The target, a DUF2442 domain-containing protein from Chloroflexota: MNWYPIPYPASAYTFPSEALIHKVRFDDQYIHLDLTDGRILSIPLSWIPTLHNAAPAERQQFTISRDRKALIWDPDVCSINDELFIDDYLCNRAR

The starting binder, a 120-residue nanobody (VHH): EVQLVESGGGLVQPGGSLRLSCTTSTSISSLDLMGWYRQAPGKQRELVASIFNSGSTDYADSMKGRFTISRDNARNTVFLEMNNLTTEDTAVYYCNALRLDEYGQGKNYWGQGTQVTVSS

The site combined a target strand (H22 to V24), a short helical stretch (P56, A57, E58 and Q60) and the loop that followed it (Q61 to I64). At the start, the binder's L33, L47, F52 and D58 lay against the helical stretch. Its CDR3 reached target Q60 through L98, the strand through Y103, and the loop through Q105 and N108. Residues are numbered sequentially along each chain, not by an antibody scheme.

All structures and binding outcomes here were computed rather than measured. Each mutant was built on, and compared with, the best design up to that point, called the incumbent.

## Mutant 1: Y103K

Introduced into this binder, Y103K was a large predicted setback for binding. In CDR3, Y103 had rested against target H22 and shared a main-chain hydrogen bond with target V24. With lysine, no reliable complex could be modelled. Lysine offers no flat ring to H22, and its positive charge may have been unwelcome near the target's K23 and R68.

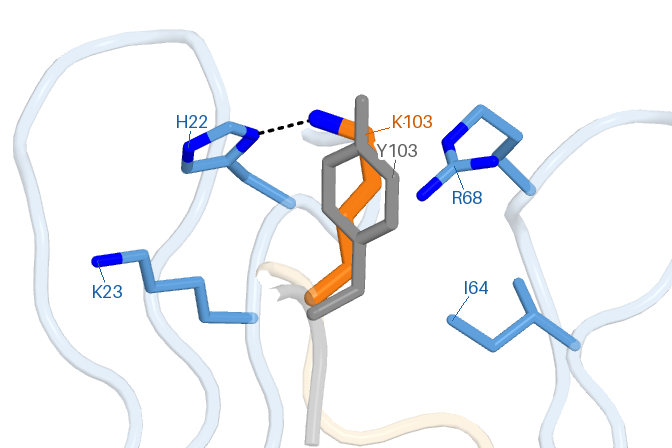
Y103K near target H22, K23, I64 and R68, with the old side chain in gray, the new one in orange and target residues in blue. Dashes in these pictures mark polar contacts in a single prediction; the text counts only contacts that most of the models share.

## Mutant 2: Y103P

For the binder in complex with the target, Y103P was predicted to reduce affinity sharply. The placement of the binder again became uncertain. Proline has no backbone NH and restricts the shape of the chain, so it plausibly disturbed the pairing with target V24 as well as removing the ring beside H22.

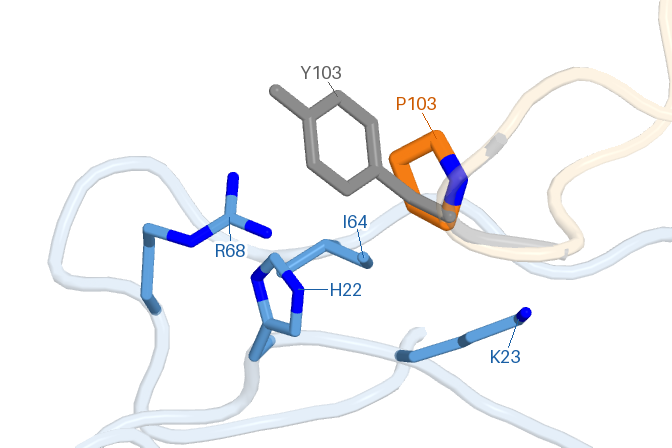
Y103P beside target H22, K23, I64 and R68.

## Mutant 3: D58E and G104K

With D58E and G104K, the binder was expected to bind far less tightly. Its D58, in CDR2, had touched target P56, while G104, in CDR3, had only grazed target K23, V24, Q60 and F62. The mutant gave no dependable pose. A long, charged side chain might not have fitted where the glycine sat, but the two replacements could not be judged separately.

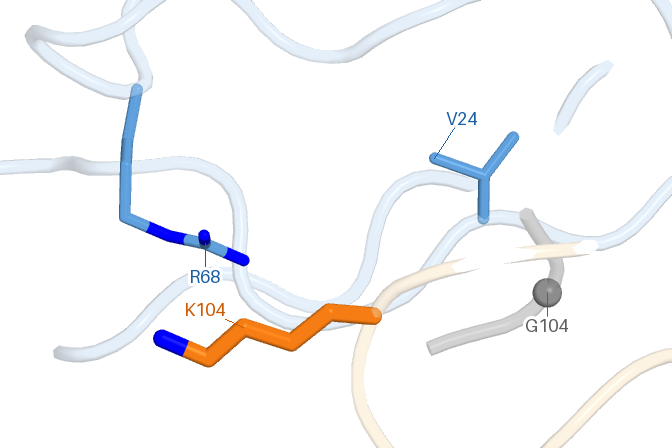
G104K near target V24 and R68, with the mutant laid onto the earlier design's pose.

## Mutant 4: L33M

Adding L33M to the binder made predicted binding tighter. This CDR1 leucine had contacted target A57, and methionine reached both A57 and Q60. Elsewhere, binder G106 gained a main-chain hydrogen bond with Q60, while framework L47 lost contact with target E58. The longer, unbranched side chain probably adapted better to the helical surface. This mutant became the incumbent.

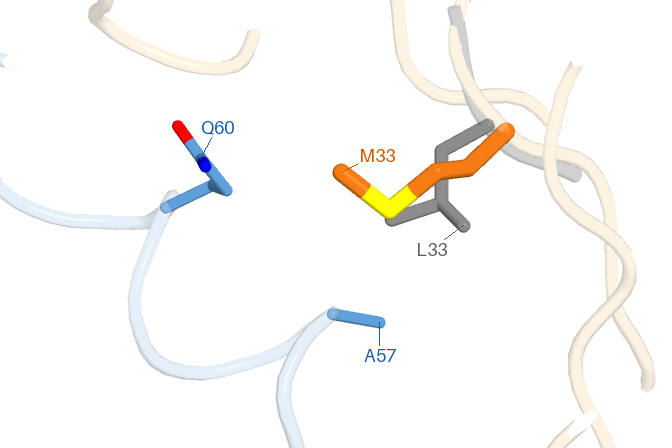
L33M against target A57 and Q60.

## Mutant 5: G104A

The binder with G104A was a far weaker predicted hit than the incumbent. The glycine had made only glancing contact with the target, yet adding a single methyl group left no convincing complex. Either there was no room between the target's strand and loop, or CDR3 needed a backbone conformation that glycine adopts most easily. A residue with few contacts can still be hard to replace.

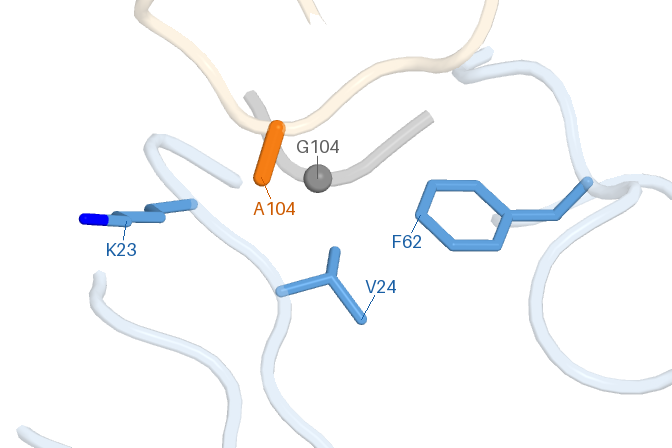
G104A among target K23, V24 and F62.

## Mutant 6: Q105T and N108Y

Two replacements were made in CDR3, Q105T and N108Y, and the outcome was a steep decline in predicted binding. In the incumbent, Q105 lay against target F62 and I64 and hydrogen-bonded to the I64 backbone, while N108 hydrogen-bonded to target Q61. No trustworthy pose emerged. Threonine may have been too short and tyrosine too bulky to preserve those bonds, although either change alone might have been responsible.

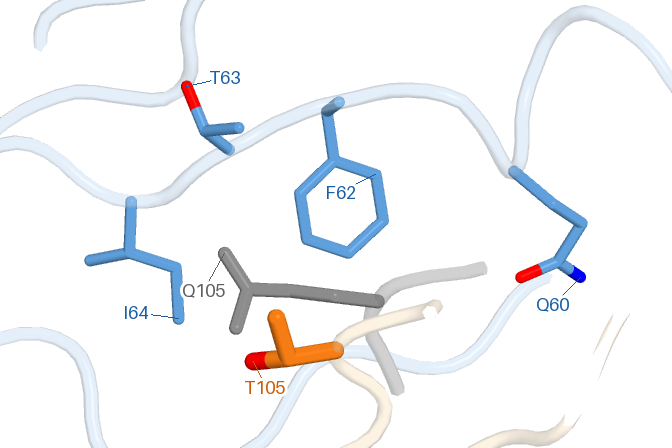
Q105T beside target Q60, F62, T63 and I64.

## Mutant 7: Y103F and G106A

Introduced together, Y103F and G106A were a large improvement for predicted binding. F103 kept both the contact with target H22 and the main-chain bond to V24, suggesting that the tyrosine hydroxyl was dispensable. A106 packed against target Q60 in place of the glycine's backbone hydrogen bond, and binder L98 lost its contact with Q60. A little more nonpolar surface at position 106 may have helped, but neither replacement was tested alone. Both were carried forward in the new incumbent.

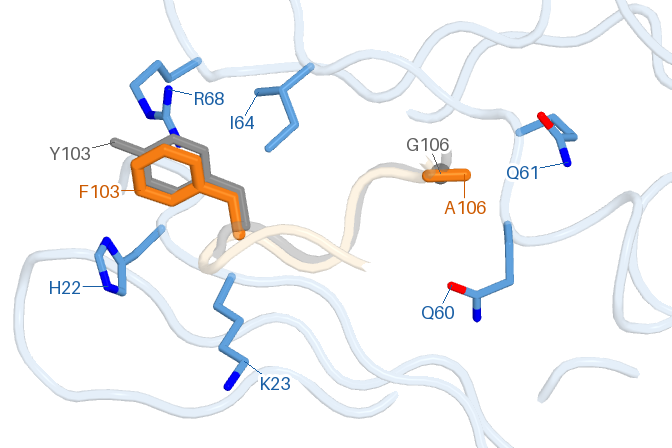
Y103F and G106A with target H22, K23, Q60, Q61, I64 and R68.

## Mutant 8: M33I

In the modelled complex, M33I was an affinity-reducing change. Isoleucine touched target A57 and Q60, just as methionine had, but the surrounding interface shifted. Binder L47, D58 and L98 gained contacts with target E58, P56 and Q61, respectively. Meanwhile, binder Y37 lost a hydrogen bond to E58, and A106 lost its packing on Q60. The stiffer, branched side chain may have seated the binder less well despite the new contacts. M33 stayed.

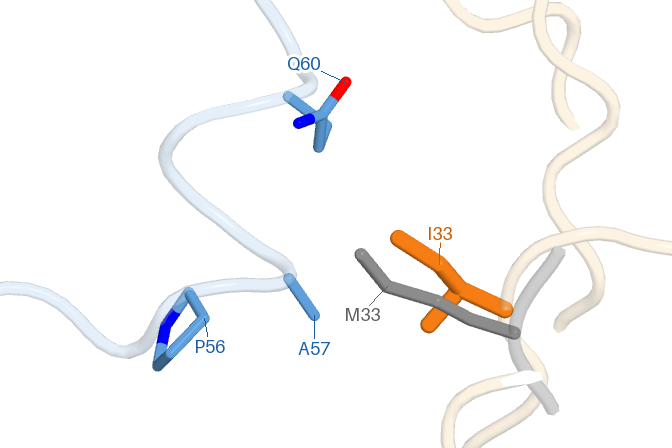
M33I next to target P56, A57 and Q60.

## Mutant 9: F103V

With F103V, the binder was expected to bind less tightly. Valine preserved the main-chain hydrogen bond with target V24 but no longer reached H22. This helped separate the two jobs of position 103: backbone pairing survived without a ring, whereas the contact with the histidine apparently needed a larger side chain. F103 was retained.

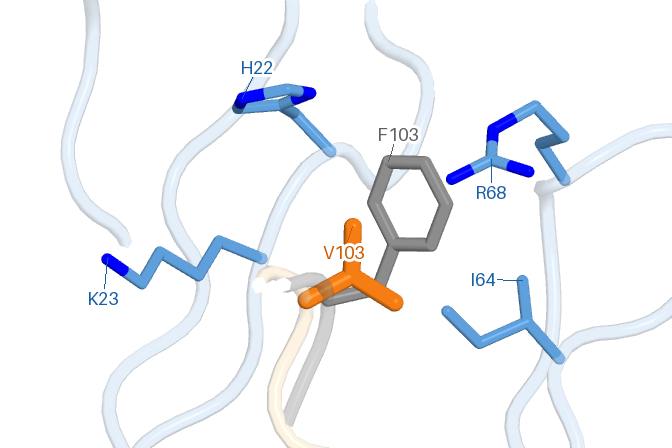
F103V near target H22, K23, I64 and R68.

## Mutant 10: D32Y

Adding D32Y to the binder strengthened predicted binding. The CDR1 aspartate had made no consistent contact with the target, whereas tyrosine both packed against target Q60 and hydrogen-bonded to it. Binder D58 also regained its contact with target P56, and the G104 backbone formed a hydrogen bond to Q60. Tyrosine probably suited this position because it combines reach, a broad ring and a polar tip, all useful against a glutamine. This mutant became the incumbent.

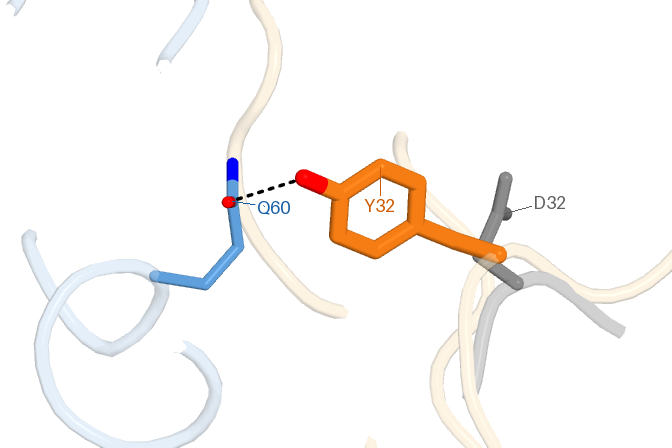
D32Y beside target Q60.

## Mutant 11: F103I and G104W

The binder with F103I and G104W was a much weaker predicted hit than the incumbent. F103 had engaged target H22 and V24, and G104 had bonded to target Q60 through its backbone. The mutant could not be placed with confidence. Losing the ring may have contributed, but tryptophan was the likelier cause, since even alanine had been poorly tolerated at 104 while valine at 103 had kept a pose.

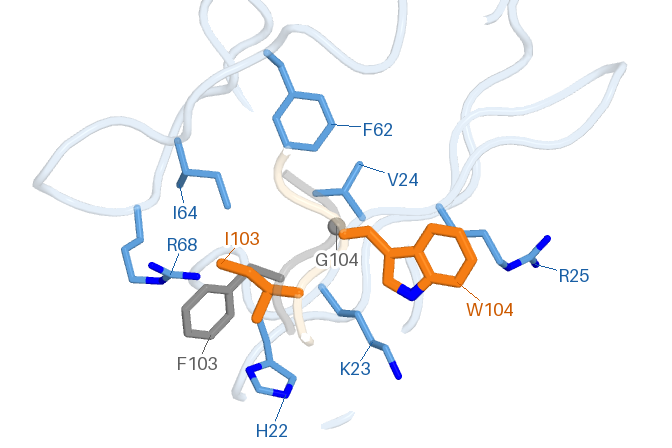
F103I and G104W among target H22, K23, V24, R25, F62, I64 and R68.

## Mutant 12: Q105W

The replacement Q105W was made in the binder, and the outcome was a large drop in predicted binding. Glutamine had packed along target F62 and I64 while hydrogen-bonding to the I64 main chain. Tryptophan yielded no reliable complex. Although these hydrophobic neighbours might seem to invite a ring, the position apparently called for a slender side chain with a well-placed polar end.

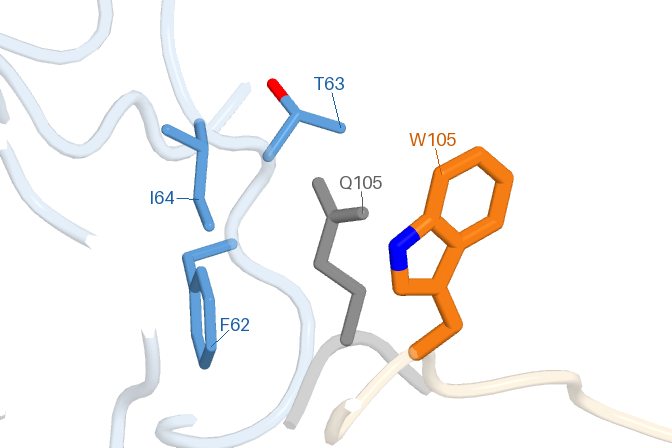
Q105W by target F62, T63 and I64, with the mutant laid onto the earlier design's pose.

## Mutant 13: L100F

Introduced into this binder, L100F was a major setback for predicted binding. In the incumbent, this CDR3 leucine lay against target Q60, and with phenylalanine the pose became uncertain. The old contact alone did not explain so large an effect, though a rigid ring may have crowded a region already occupied by several binder residues.

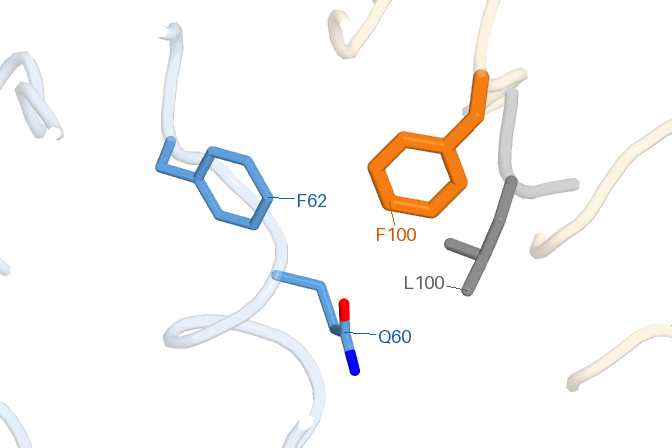
L100F near target Q60 and F62.

## Mutant 14: F103Y and G104L

For the binder in complex with the target, F103Y with G104L was predicted to lower affinity greatly. No credible pose remained to show the former contacts with target H22, V24 and Q60. Tyrosine at 103 had supported a complex in earlier designs, so suspicion fell mainly on leucine at 104, although the pairing did not isolate it.

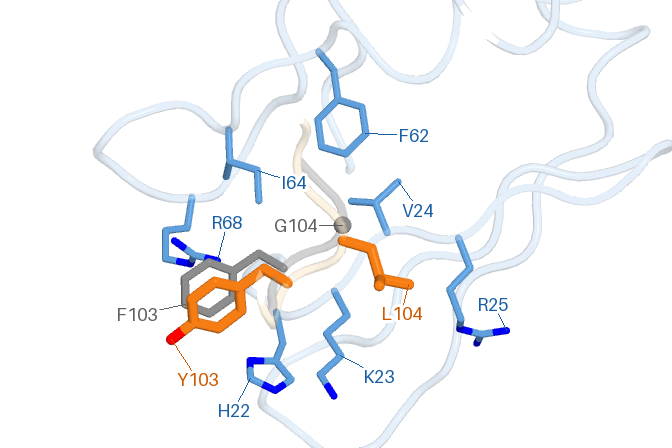
F103Y and G104L with target H22, K23, V24, R25, F62, I64 and R68.

## Mutant 15: A106L

With A106L, the binder was expected to bind much less tightly. Alanine had fitted against target Q60, but leucine left the complex without a well-defined arrangement. Both glycine and alanine had been accommodated at this position, which suggested room for a methyl group and little more.

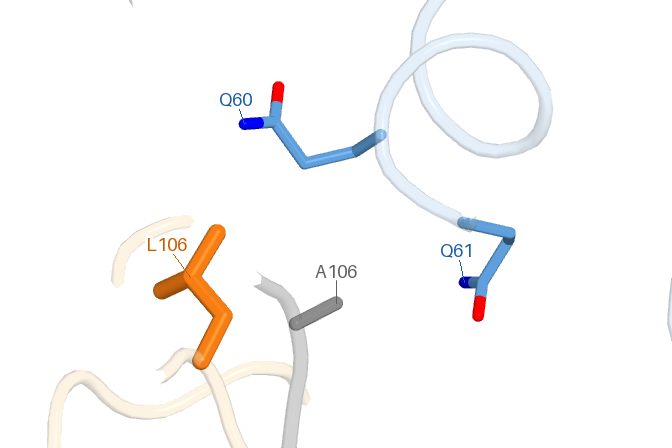
A106L next to target Q60 and Q61, with the mutant laid onto the earlier design's pose.

## Mutant 16: F103Y and G104D

Adding F103Y and G104D to the binder made predicted binding far weaker. The incumbent's F103 had met target H22 and V24, and its G104 had bonded to Q60, but the mutant gave no dependable complex. The nearby target K23 and R68 evidently did not make aspartate acceptable in this pairing. Every mutant with a side chain at 104 had fared badly, pointing to space or backbone shape more than charge.

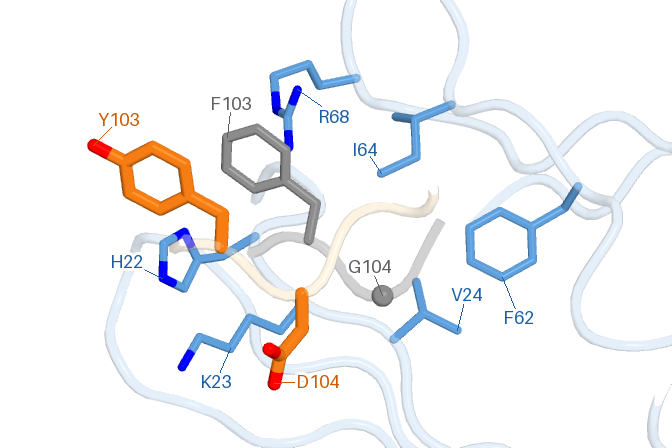
F103Y and G104D among target H22, K23, V24, F62, I64 and R68.

## The resulting design

The best design overall was mutant 10, which carried D32Y, L33M, Y103F and G106A. Its interface was modelled with confidence, and its predicted binding was far better than that of the starting nanobody.

Its sequence: EVQLVESGGGLVQPGGSLRLSCTTSTSISSLYMMGWYRQAPGKQRELVASIFNSGSTDYADSMKGRFTISRDNARNTVFLEMNNLTTEDTAVYYCNALRLDEFGQAKNYWGQGTQVTVSS

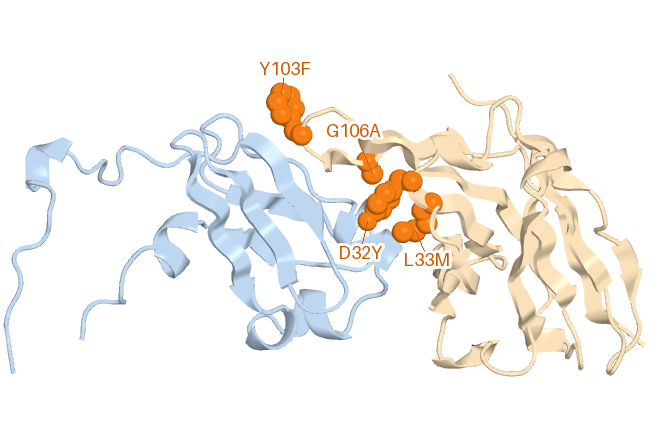
The whole final complex, with the target in pale blue, the binder in pale orange and the side chains that differ from the start as orange spheres.

## What the target wanted

The predictions favored a binder that surrounded target Q60, with a tyrosine at 32 for packing and hydrogen bonding, leucine at 100, the glycine backbone at 104 and a small alanine at 106. Beside target A57, flexible methionine at 33 was preferred to branched leucine or isoleucine. Binder Y37 bonded to target E58, and F52 and D58 covered P56, although their individual contributions were not isolated.

At the target strand, the models favored an aromatic residue at binder position 103, with its ring against H22 and its backbone paired with V24. Along the target loop, they favored keeping the binder's amides, Q105 for the I64 backbone and, less certainly, N108 for Q61.

The changes to avoid, on these predictions, were any side chain at 104, lysine, proline or valine at 103, and added bulk at 100, 105 or beyond alanine at 106. CDR3 appeared to fit too closely for larger residues, while CDR1 had room to reach further toward Q60.